Designing a minibinder against a bacterial class II aldolase

The target was a class II aldolase/adducin family protein from Pseudomonadota, possibly a single domain of it. The site was a mostly helical surface, with a hydrophobic patch bordered by polar and charged side chains.

Target sequence: MAAIHEARPEVLAAAHGHPTHGKAWASFGEKLQPLTQDACAFYEDHEVLELYSGIVLSDDEGAIITNALGKRKALLLQNHGLLTVGTTLESAIFWFVAMDNACQVQLLANAAGKPKALPHEIALRTSKAIGREEVGYAGYQNLRQQLLANCPDLEMQR

The starting binder, 87 residues long: MPRRYSIIIEVPAESEEEAERLISRLRAKFDVRVERLDEDGRRLRIVVESRGGPAESFLEFASNVLLAIYIVLGPEIKLKPEYVERR

Folding the sequences together gives this model.
């Protein structure tokens, strides 16, 4: 996190983990395709980082991840998991959840056949509309409201 | 359990006709409330809420809203999406 923030001062949060679908898709070493409107949030805004088994993100050396991330919001950490960043904790978390869902769709589509991605211009226009930090923040608030409806005592723990 | 999504968007409006076209198009698919933010009426605060559905995601909802705005107002319009306000 410190190295990312040093290179990109606007980035104030990161989310990392090994979610089921993100972990599975990361084993392919390929970027997500813009198969749906949702996936367009990551179109030309994520990258694959090859980790040679032994790079531990909790002990992250920063430079490798920072260079691979560039100006993007997300990494597929090959054979490992996902990393997302945001200008807020809320957006970073939302991108993390959204990215895992996109990996699920990609896996399902690949298992069913040969998916047909959105054309470049449509995927890019959609990415510019929904891949913004303000949209991610709003997405987090929508997720939070859903969590509070299902588990109302979570709000009491703040 | 399906949940209604919402998003708040500030948009510039050049005319009342343009604003009415946008609101009408959005209301065909969404619940829409509109507030004018300044005295000259050049900034609208549009609260859009999905009508809900089990398969709808927030990003799908947001895409449908934001792209509809670009269709009506043009691709160069500068939008300011905001987080959901509690109801």
């Amino acid at each position: 996190m410190a190295a990312i923030h040093e290179a990109r001062p606007e980035v104030l949060a990161a989310a990392h983990g090994h979610p089921t679908h993100g972990k599975a898709w990361a084993s392919f070493g390929e970027k997500l395709q813009p198969l749906t409107q949702d996936a367009c949030a990551f179109y030309e805004d994520h990258e694959v980082l090859e980790l040679y088994s032994g790079i531990v993100l909790s002990d992250d050396e920063g430079a490798i991840i920072t260079n691979a991330l560039g100006k993007r919001k997300a990494l597929l950490l090959q054979n490992h998991g996902l990393l997302t960043v945001g200008t807020t904790l809320e957006s970073a978390i939302f991108w993390f959840v959204a990215m895992d869902n996109a990996c699920q769709v990609q896996l399902l589509a690949n298992a069913a056949g040969k998916p047909k991605a959105l054309p470049h211009e449509i995927a890019l226009r959609t990415s510019k509309a929904i891949g913004r930090e303000e949209v991610g923040y709003a997405g987090y608030q929508n997720l939070r409201q859903q969590l509070l409806a299902n588990c109302p005592d979570l709000e009491m723990q703040r | 359990m399906p949940r209604r999504y919402s998003i708040i968007i500030e948009v510039p409006a050049e005319s009342e006709e343009e604003a009415e076209r946008l609101i009408s198009r959005l209301r065909a698919k969404f619940d829409v409330r509109v507030e004018r933010l300044d005295e000259d009426g050049r900034r609208l605060r549009i609260v859009v809420e999905s009508r809900g559905g089990p398969a709808e995601s927030f990003l799908e909802f947001a895409s449908n809203v934001l792209l509809a705005i670009y269709i009506v107002l043009g691709p160069e319009i500068k939008l300011k999406p905001e987080y959901v306000e509690r109801r």

All structures and binding effects described here were computational predictions, with no experimental measurements behind them.

At the start, the binder's second helix laid Phe58 and Leu59 against the target's Phe94, and Leu66, Leu67 and Tyr70 against its Ala129. The binder's first strand ran past the target's Asn142. A script chose the substitutions, and each candidate was compared with the current lead, initially this design.

The first candidate had tyrosine in place of Arg3, phenylalanine in place of Tyr70 and glutamate in place of Pro75, and was predicted to be beneficial. Arg3, in a loop, had rested on the target's Gln146. Tyrosine kept that contact, reached Gln145 and hydrogen-bonded to Asn142. Phe70 stayed on the target's Ala129 without needing a hydroxyl. Glu75, in a loop position that had made no lasting contact, lay against the target's Arg125 and formed a salt bridge with Lys128. Either set of new polar contacts could have explained the gain, and all three substitutions were kept.

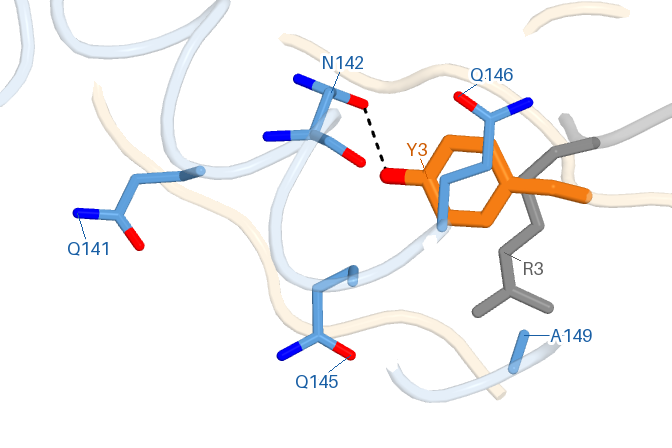
Tyrosine in place of Arg3 near the target's Asn142, Gln145 and Gln146, with the old side chain gray, the new one orange and target residues blue. Only one of the repeated predictions is pictured each time, with dashes for its possible hydrogen bonds; the text counts only contacts that most of the models share.

Aspartate in place of both Glu60 and Asn64, with valine in place of Pro81, strengthened the modelled interaction. Unlike proline, valine has a backbone NH to donate, and this strand position gained a backbone hydrogen bond to the target's Glu134 and packing against Val135. The binder's Leu67 also reached the target's Thr126. The aspartates offered no obvious benefit: Asp60 still sat near the target's like-charged Asp38, and Asp64 lost a hydrogen bond to Gln37. Valine seemed the likeliest contributor, though it was not tested alone. This became the current lead.

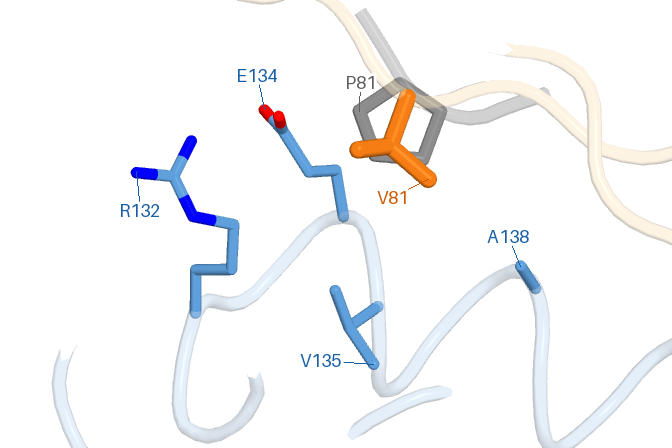
Valine in place of Pro81, with the target's Arg132, Glu134, Val135 and Ala138.

With histidine in place of Tyr3, glutamate in place of Leu66 and glutamine in place of Leu67, the binder was far less likely to bind, by the model. His3 lost the hydrogen bonds to the target's Asn142, and Gln67 gave up the leucine's hold on Arg125, Thr126 and Ala129. Glu66 did form a salt bridge with the target's Arg132, but the binder shifted, and its Phe70, Glu75 and Val81 lost packing. A new charge pair apparently could not make up for these losses, and the lead stood.

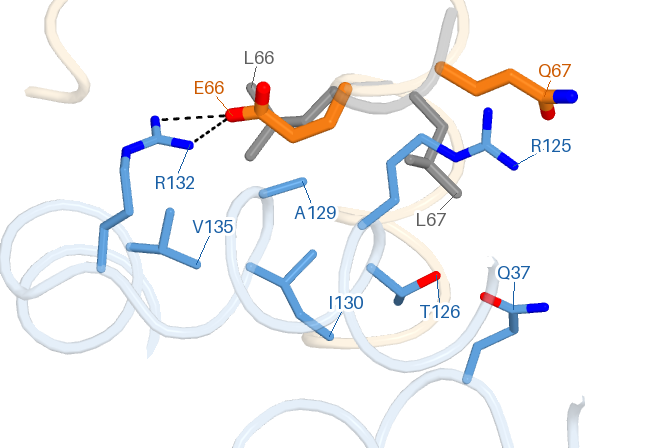
Glutamate in place of Leu66 and glutamine in place of Leu67, with the target's Arg125, Thr126, Ala129 and Arg132.

Phenylalanine in place of both Tyr3 and Leu66, plus leucine in place of Phe58, was expected to hurt badly. Lacking a hydroxyl, Phe3 merely leaned on the target's Asn142. Leu58 traded the target's Ala138 and Gly139 for Phe94 and Leu143, while Phe66 moved from Ala129 to Val135 and Ala138. Some contacts appeared elsewhere, but the binder's Ser57 lost its hydrogen bond to the target's Asp38, and Leu59 left Trp95 and Ile130. Even these conservative swaps seemed to disturb the fit, and none was kept.

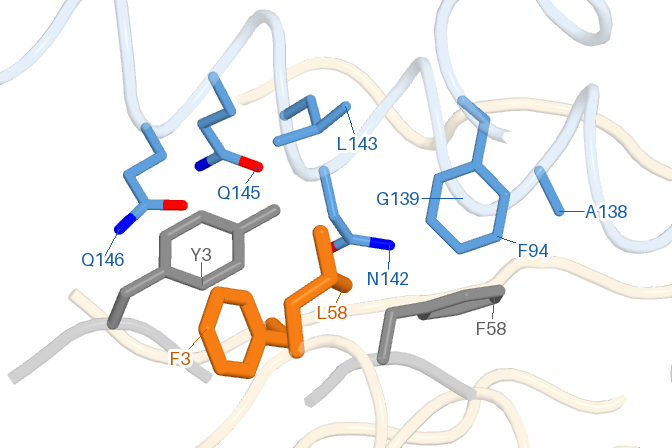
Leucine in place of Phe58 and phenylalanine in place of Tyr3, with the target's Phe94, Ala138, Gly139 and Asn142.

Another candidate put phenylalanine in place of Leu59, tyrosine in place of Asp64 and lysine in place of Arg86. It was predicted to be severely damaging, and was dropped. Leu59 had nestled among the target's Asp38, Phe94, Trp95 and Ile130, Asp64 had grazed Gln37, and Arg86 had lain on Gln145. A rigid ring may have been too bulky for the leucine's niche, but with no reliable bound structure this remained a guess.

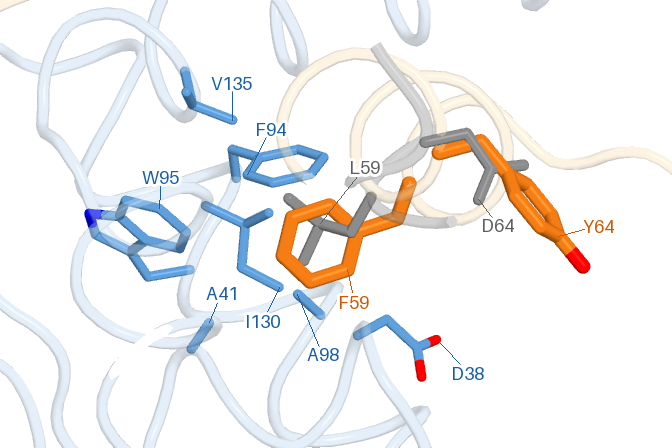
Phenylalanine in place of Leu59 and tyrosine in place of Asp64, with the target's Asp38, Phe94, Trp95 and Ile130.

The modelled interaction became much weaker with leucine in place of Phe58 and alanine in place of Leu79. The phenyl ring had covered the target's Ala138, Gly139 and Asn142, whereas leucine only skimmed the area. Ala79, on a strand, largely lost the packing against the target's Arg132. Both smaller side chains probably left gaps, which a regained hydrogen bond from the binder's Asp64 to the target's Gln37 did not offset. The lead was unchanged.

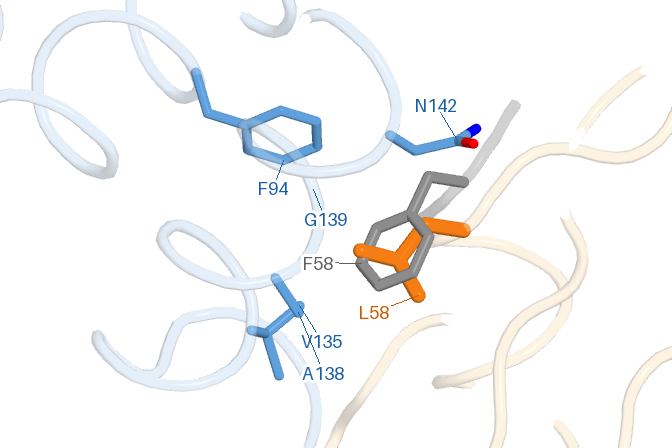
Leucine in place of Phe58, with the target's Phe94, Ala138, Gly139 and Asn142.

Methionine in place of Phe70, phenylalanine in place of Val81 and threonine in place of Val84 were together predicted to be strongly deleterious. Phe70 had covered the target's Lys128 and Ala129, and the valines had made backbone hydrogen bonds to Glu134 and Gln145. The binder moved, and none of the replacements held a lasting contact. A large ring at position 81 might have pushed the strand away, though the cause was not isolated. The set was discarded.

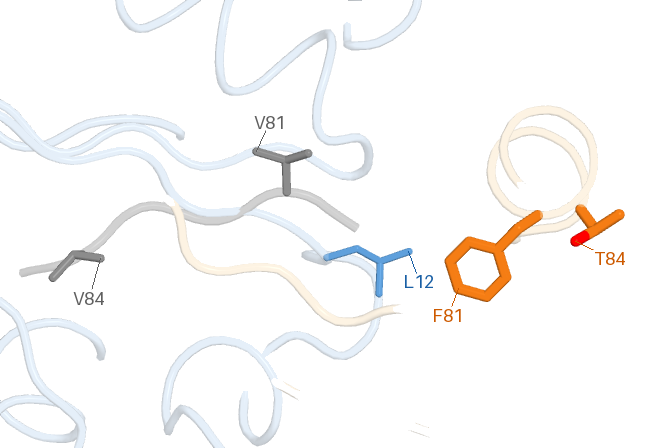
Phenylalanine in place of Val81 and threonine in place of Val84, with the old binder laid onto the new pose and the target's Leu12 drawn.

Alanine in place of Leu66, valine in place of Tyr83 and tyrosine in place of Glu85 made binding far less likely in the model, so the lead stayed. No convincing complex emerged. Glu85 had only brushed the target's Gln145, but Leu66 had rested on Ala129, and Tyr83 had spread from its loop across Tyr137, Ala138 and Gln141. Shortening those two side chains plausibly removed too much packing surface.

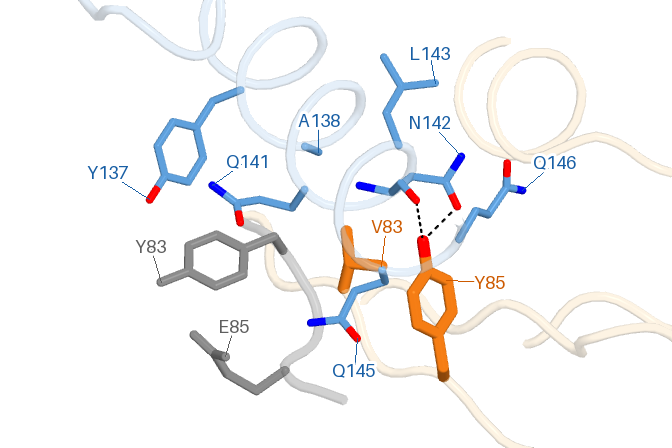
Valine in place of Tyr83 and tyrosine in place of Glu85, with the target's Tyr137, Ala138, Gln141 and Gln145.

Next came lysine in place of Ser6, alanine in place of Ser57 and arginine in place of Glu75, a combination expected to hurt greatly and not retained. Ser6 had bonded through the backbone to the target's Asn142, and Ser57 to Asp38. Alanine had no hydroxyl to offer, and arginine brought positive charge toward the target's Arg125 and Lys128. Either could have mattered, but the model could not place this binder with confidence.

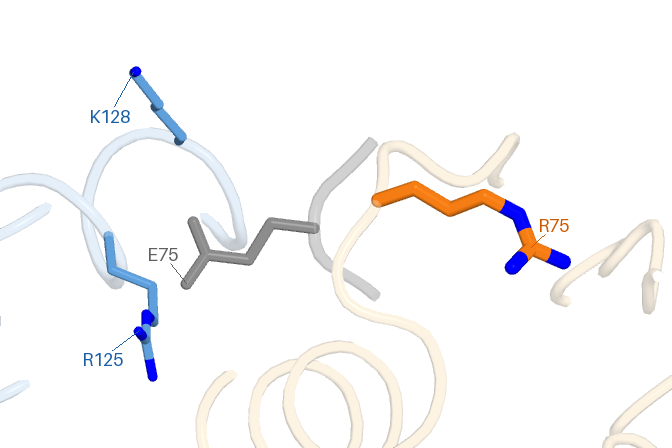
Arginine in place of Glu75, with the target's Arg125 and Lys128.

Proline in place of Ala62 and alanine in place of Phe70 were predicted to be highly damaging, and were set aside. Ala62 had scarcely met the target's Ile130 and Val135, but it sat within the binding helix, which proline would tend to kink. Ala70 lacked the ring that had covered the target's Lys128 and Ala129. There was no dependable structure to distinguish these explanations.

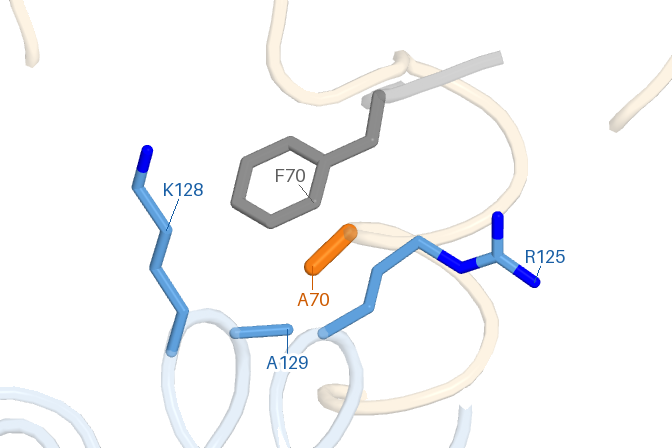
Alanine in place of Phe70, laid onto the earlier design's pose, with the target's Arg125, Lys128 and Ala129.

Glycine in place of Arg4, tyrosine in place of Asp60 and aspartate in place of Arg86 sharply weakened the modelled interaction. Tyr60 removed the like-charge pairing and packed against the target's Gln37 and Asp38. However, Gly4 lost a faint contact with the target's Asn142, and Asp86 let go of Gln145. The binder's Tyr3, Ser57 and Leu59 also lost contacts. Any local benefit was apparently outweighed, and the lead held.

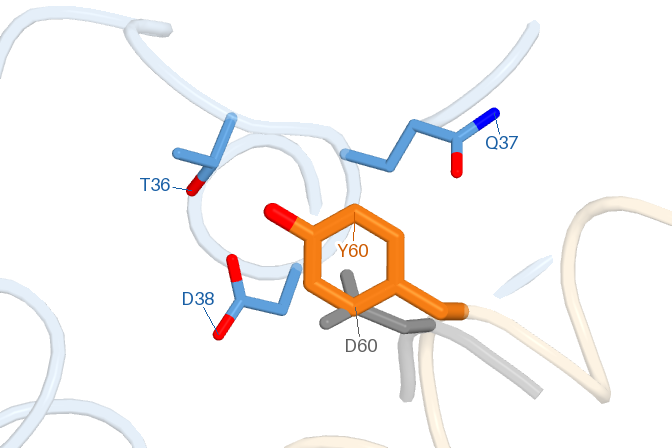
Tyrosine in place of Asp60, with the target's Thr36, Gln37 and Asp38.

A candidate with asparagine in place of Leu59, isoleucine in place of Phe70 and tyrosine in place of Glu75 was much less likely to bind, by the model, and was not adopted. It gave no trustworthy binding arrangement. Polar asparagine was presumably a poor match for the target's Phe94, Trp95 and Ile130, while the other substitutions removed the ring and the negative charge beside its Lys128.

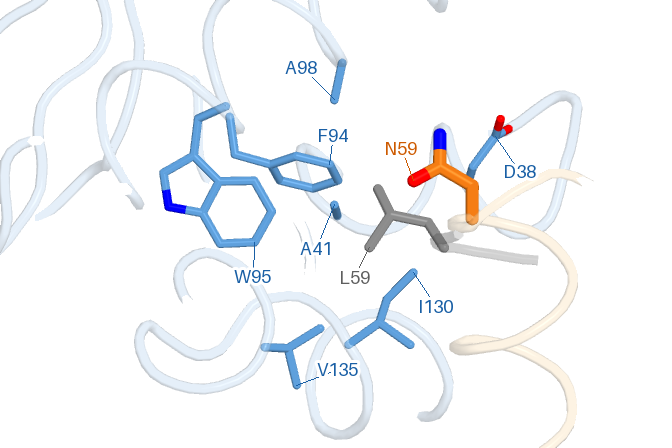
Asparagine in place of Leu59, laid onto the earlier design's pose, with the target's Phe94, Trp95 and Ile130.

Glutamine in place of Phe58, arginine in place of Glu76 and glutamate in place of Tyr83 were predicted to be very deleterious, leaving the lead as it was. The aromatic rings around the target's Ala138 gave way to polar groups, and the loop charge that had formed a salt bridge with its Lys128 was reversed. Each was a plausible liability, though no reliable complex was available to confirm it.

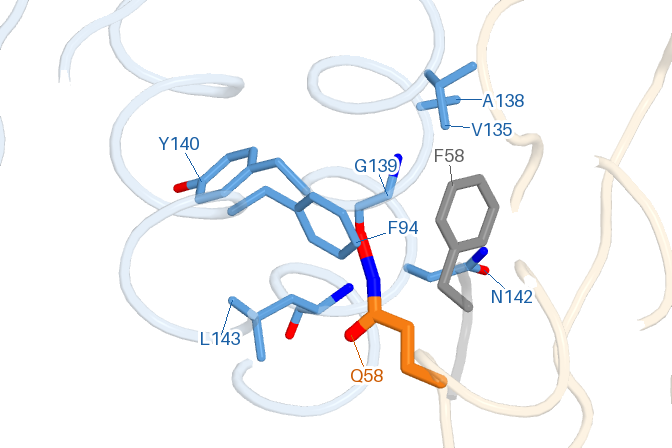
Glutamine in place of Phe58, with the target's Phe94, Ala138, Gly139 and Asn142.

Aspartate in place of Glu76 and leucine in place of Glu82 were expected to hurt severely, and were rejected. Here too the binder could not be placed reliably. The shorter aspartate might have fallen short of the target's Lys128, and Glu82 had only grazed Ala138. These contacts did not explain so large an effect.

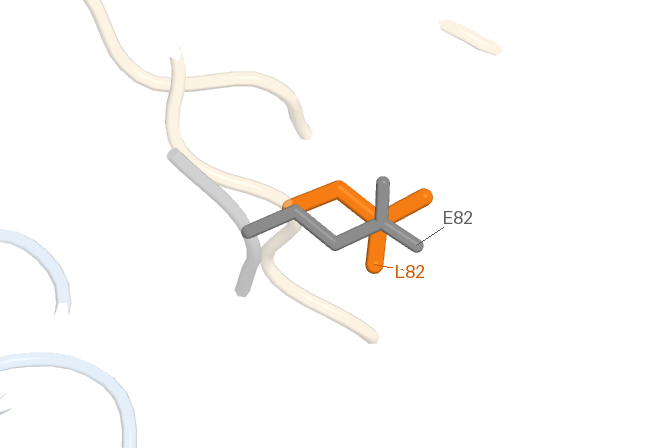
Leucine in place of Glu82, laid onto the earlier design's pose, with no target residue close enough to draw.

Leucine in place of Tyr5 and alanine in place of Ser63 were predicted to be advantageous. Leu5, on the first strand, gave up packing on the target's Asn142 and just brushed Ala138. Ala63 stayed against the target's Gln37 but lost its hydrogen bond. The contacts offered no clear reason for the gain, though alanine's preference for helices may have contributed. Both substitutions were kept.

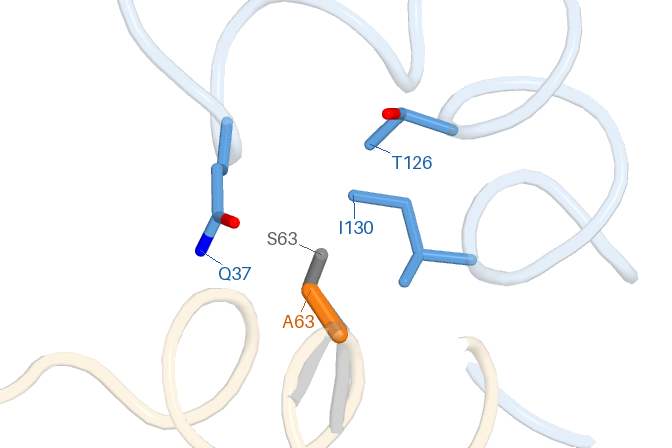
Alanine in place of Ser63, with the target's Gln37, Thr126 and Ile130.

That candidate was the best overall, with a confidently modelled interface, and was predicted to be far more likely to bind than the starting design. It carried Tyr3, Leu5, Asp60, Ala63, Asp64, Phe70, Glu75 and Val81 as substitutions.

Final sequence: MPYRLSIIIEVPAESEEEAERLISRLRAKFDVRVERLDEDGRRLRIVVESRGGPAESFLDFAADVLLAIFIVLGEEIKLKVEYVERR

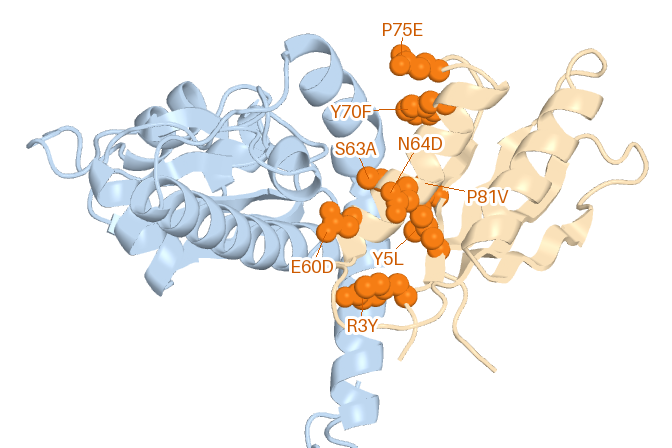
The whole final complex, with the target pale blue, the binder pale orange and side chains that differ from the start as orange spheres.

Since substitutions always came in groups, preferences at single positions remained inferences. The predictions favored a closely fitted hydrophobic face on the binder's second helix: phenylalanine at 58 over the target's Ala138 and Gly139, leucine at 59 against Phe94, Trp95 and Ile130, and leucines at 66 and 67 with an aromatic ring at 70 around Ala129. Alanine sufficed at 63.

Around that face, they favored the binder's Tyr3 beside the target's Asn142, Ser57 bonded to Asp38, Leu79 near Arg132, Val81 against Glu134 and Val135, and Tyr83 over Ala138 and Gln141. Glutamates suited the target's basic edges, with positions 75 and 76 near Lys128 and, in the final model, position 85 paired with Arg144 and Arg158. The predictions argued against resizing the hydrophobic anchors or making them polar, putting proline inside the binding helix, and bringing positive charge toward the target's Arg125 and Lys128.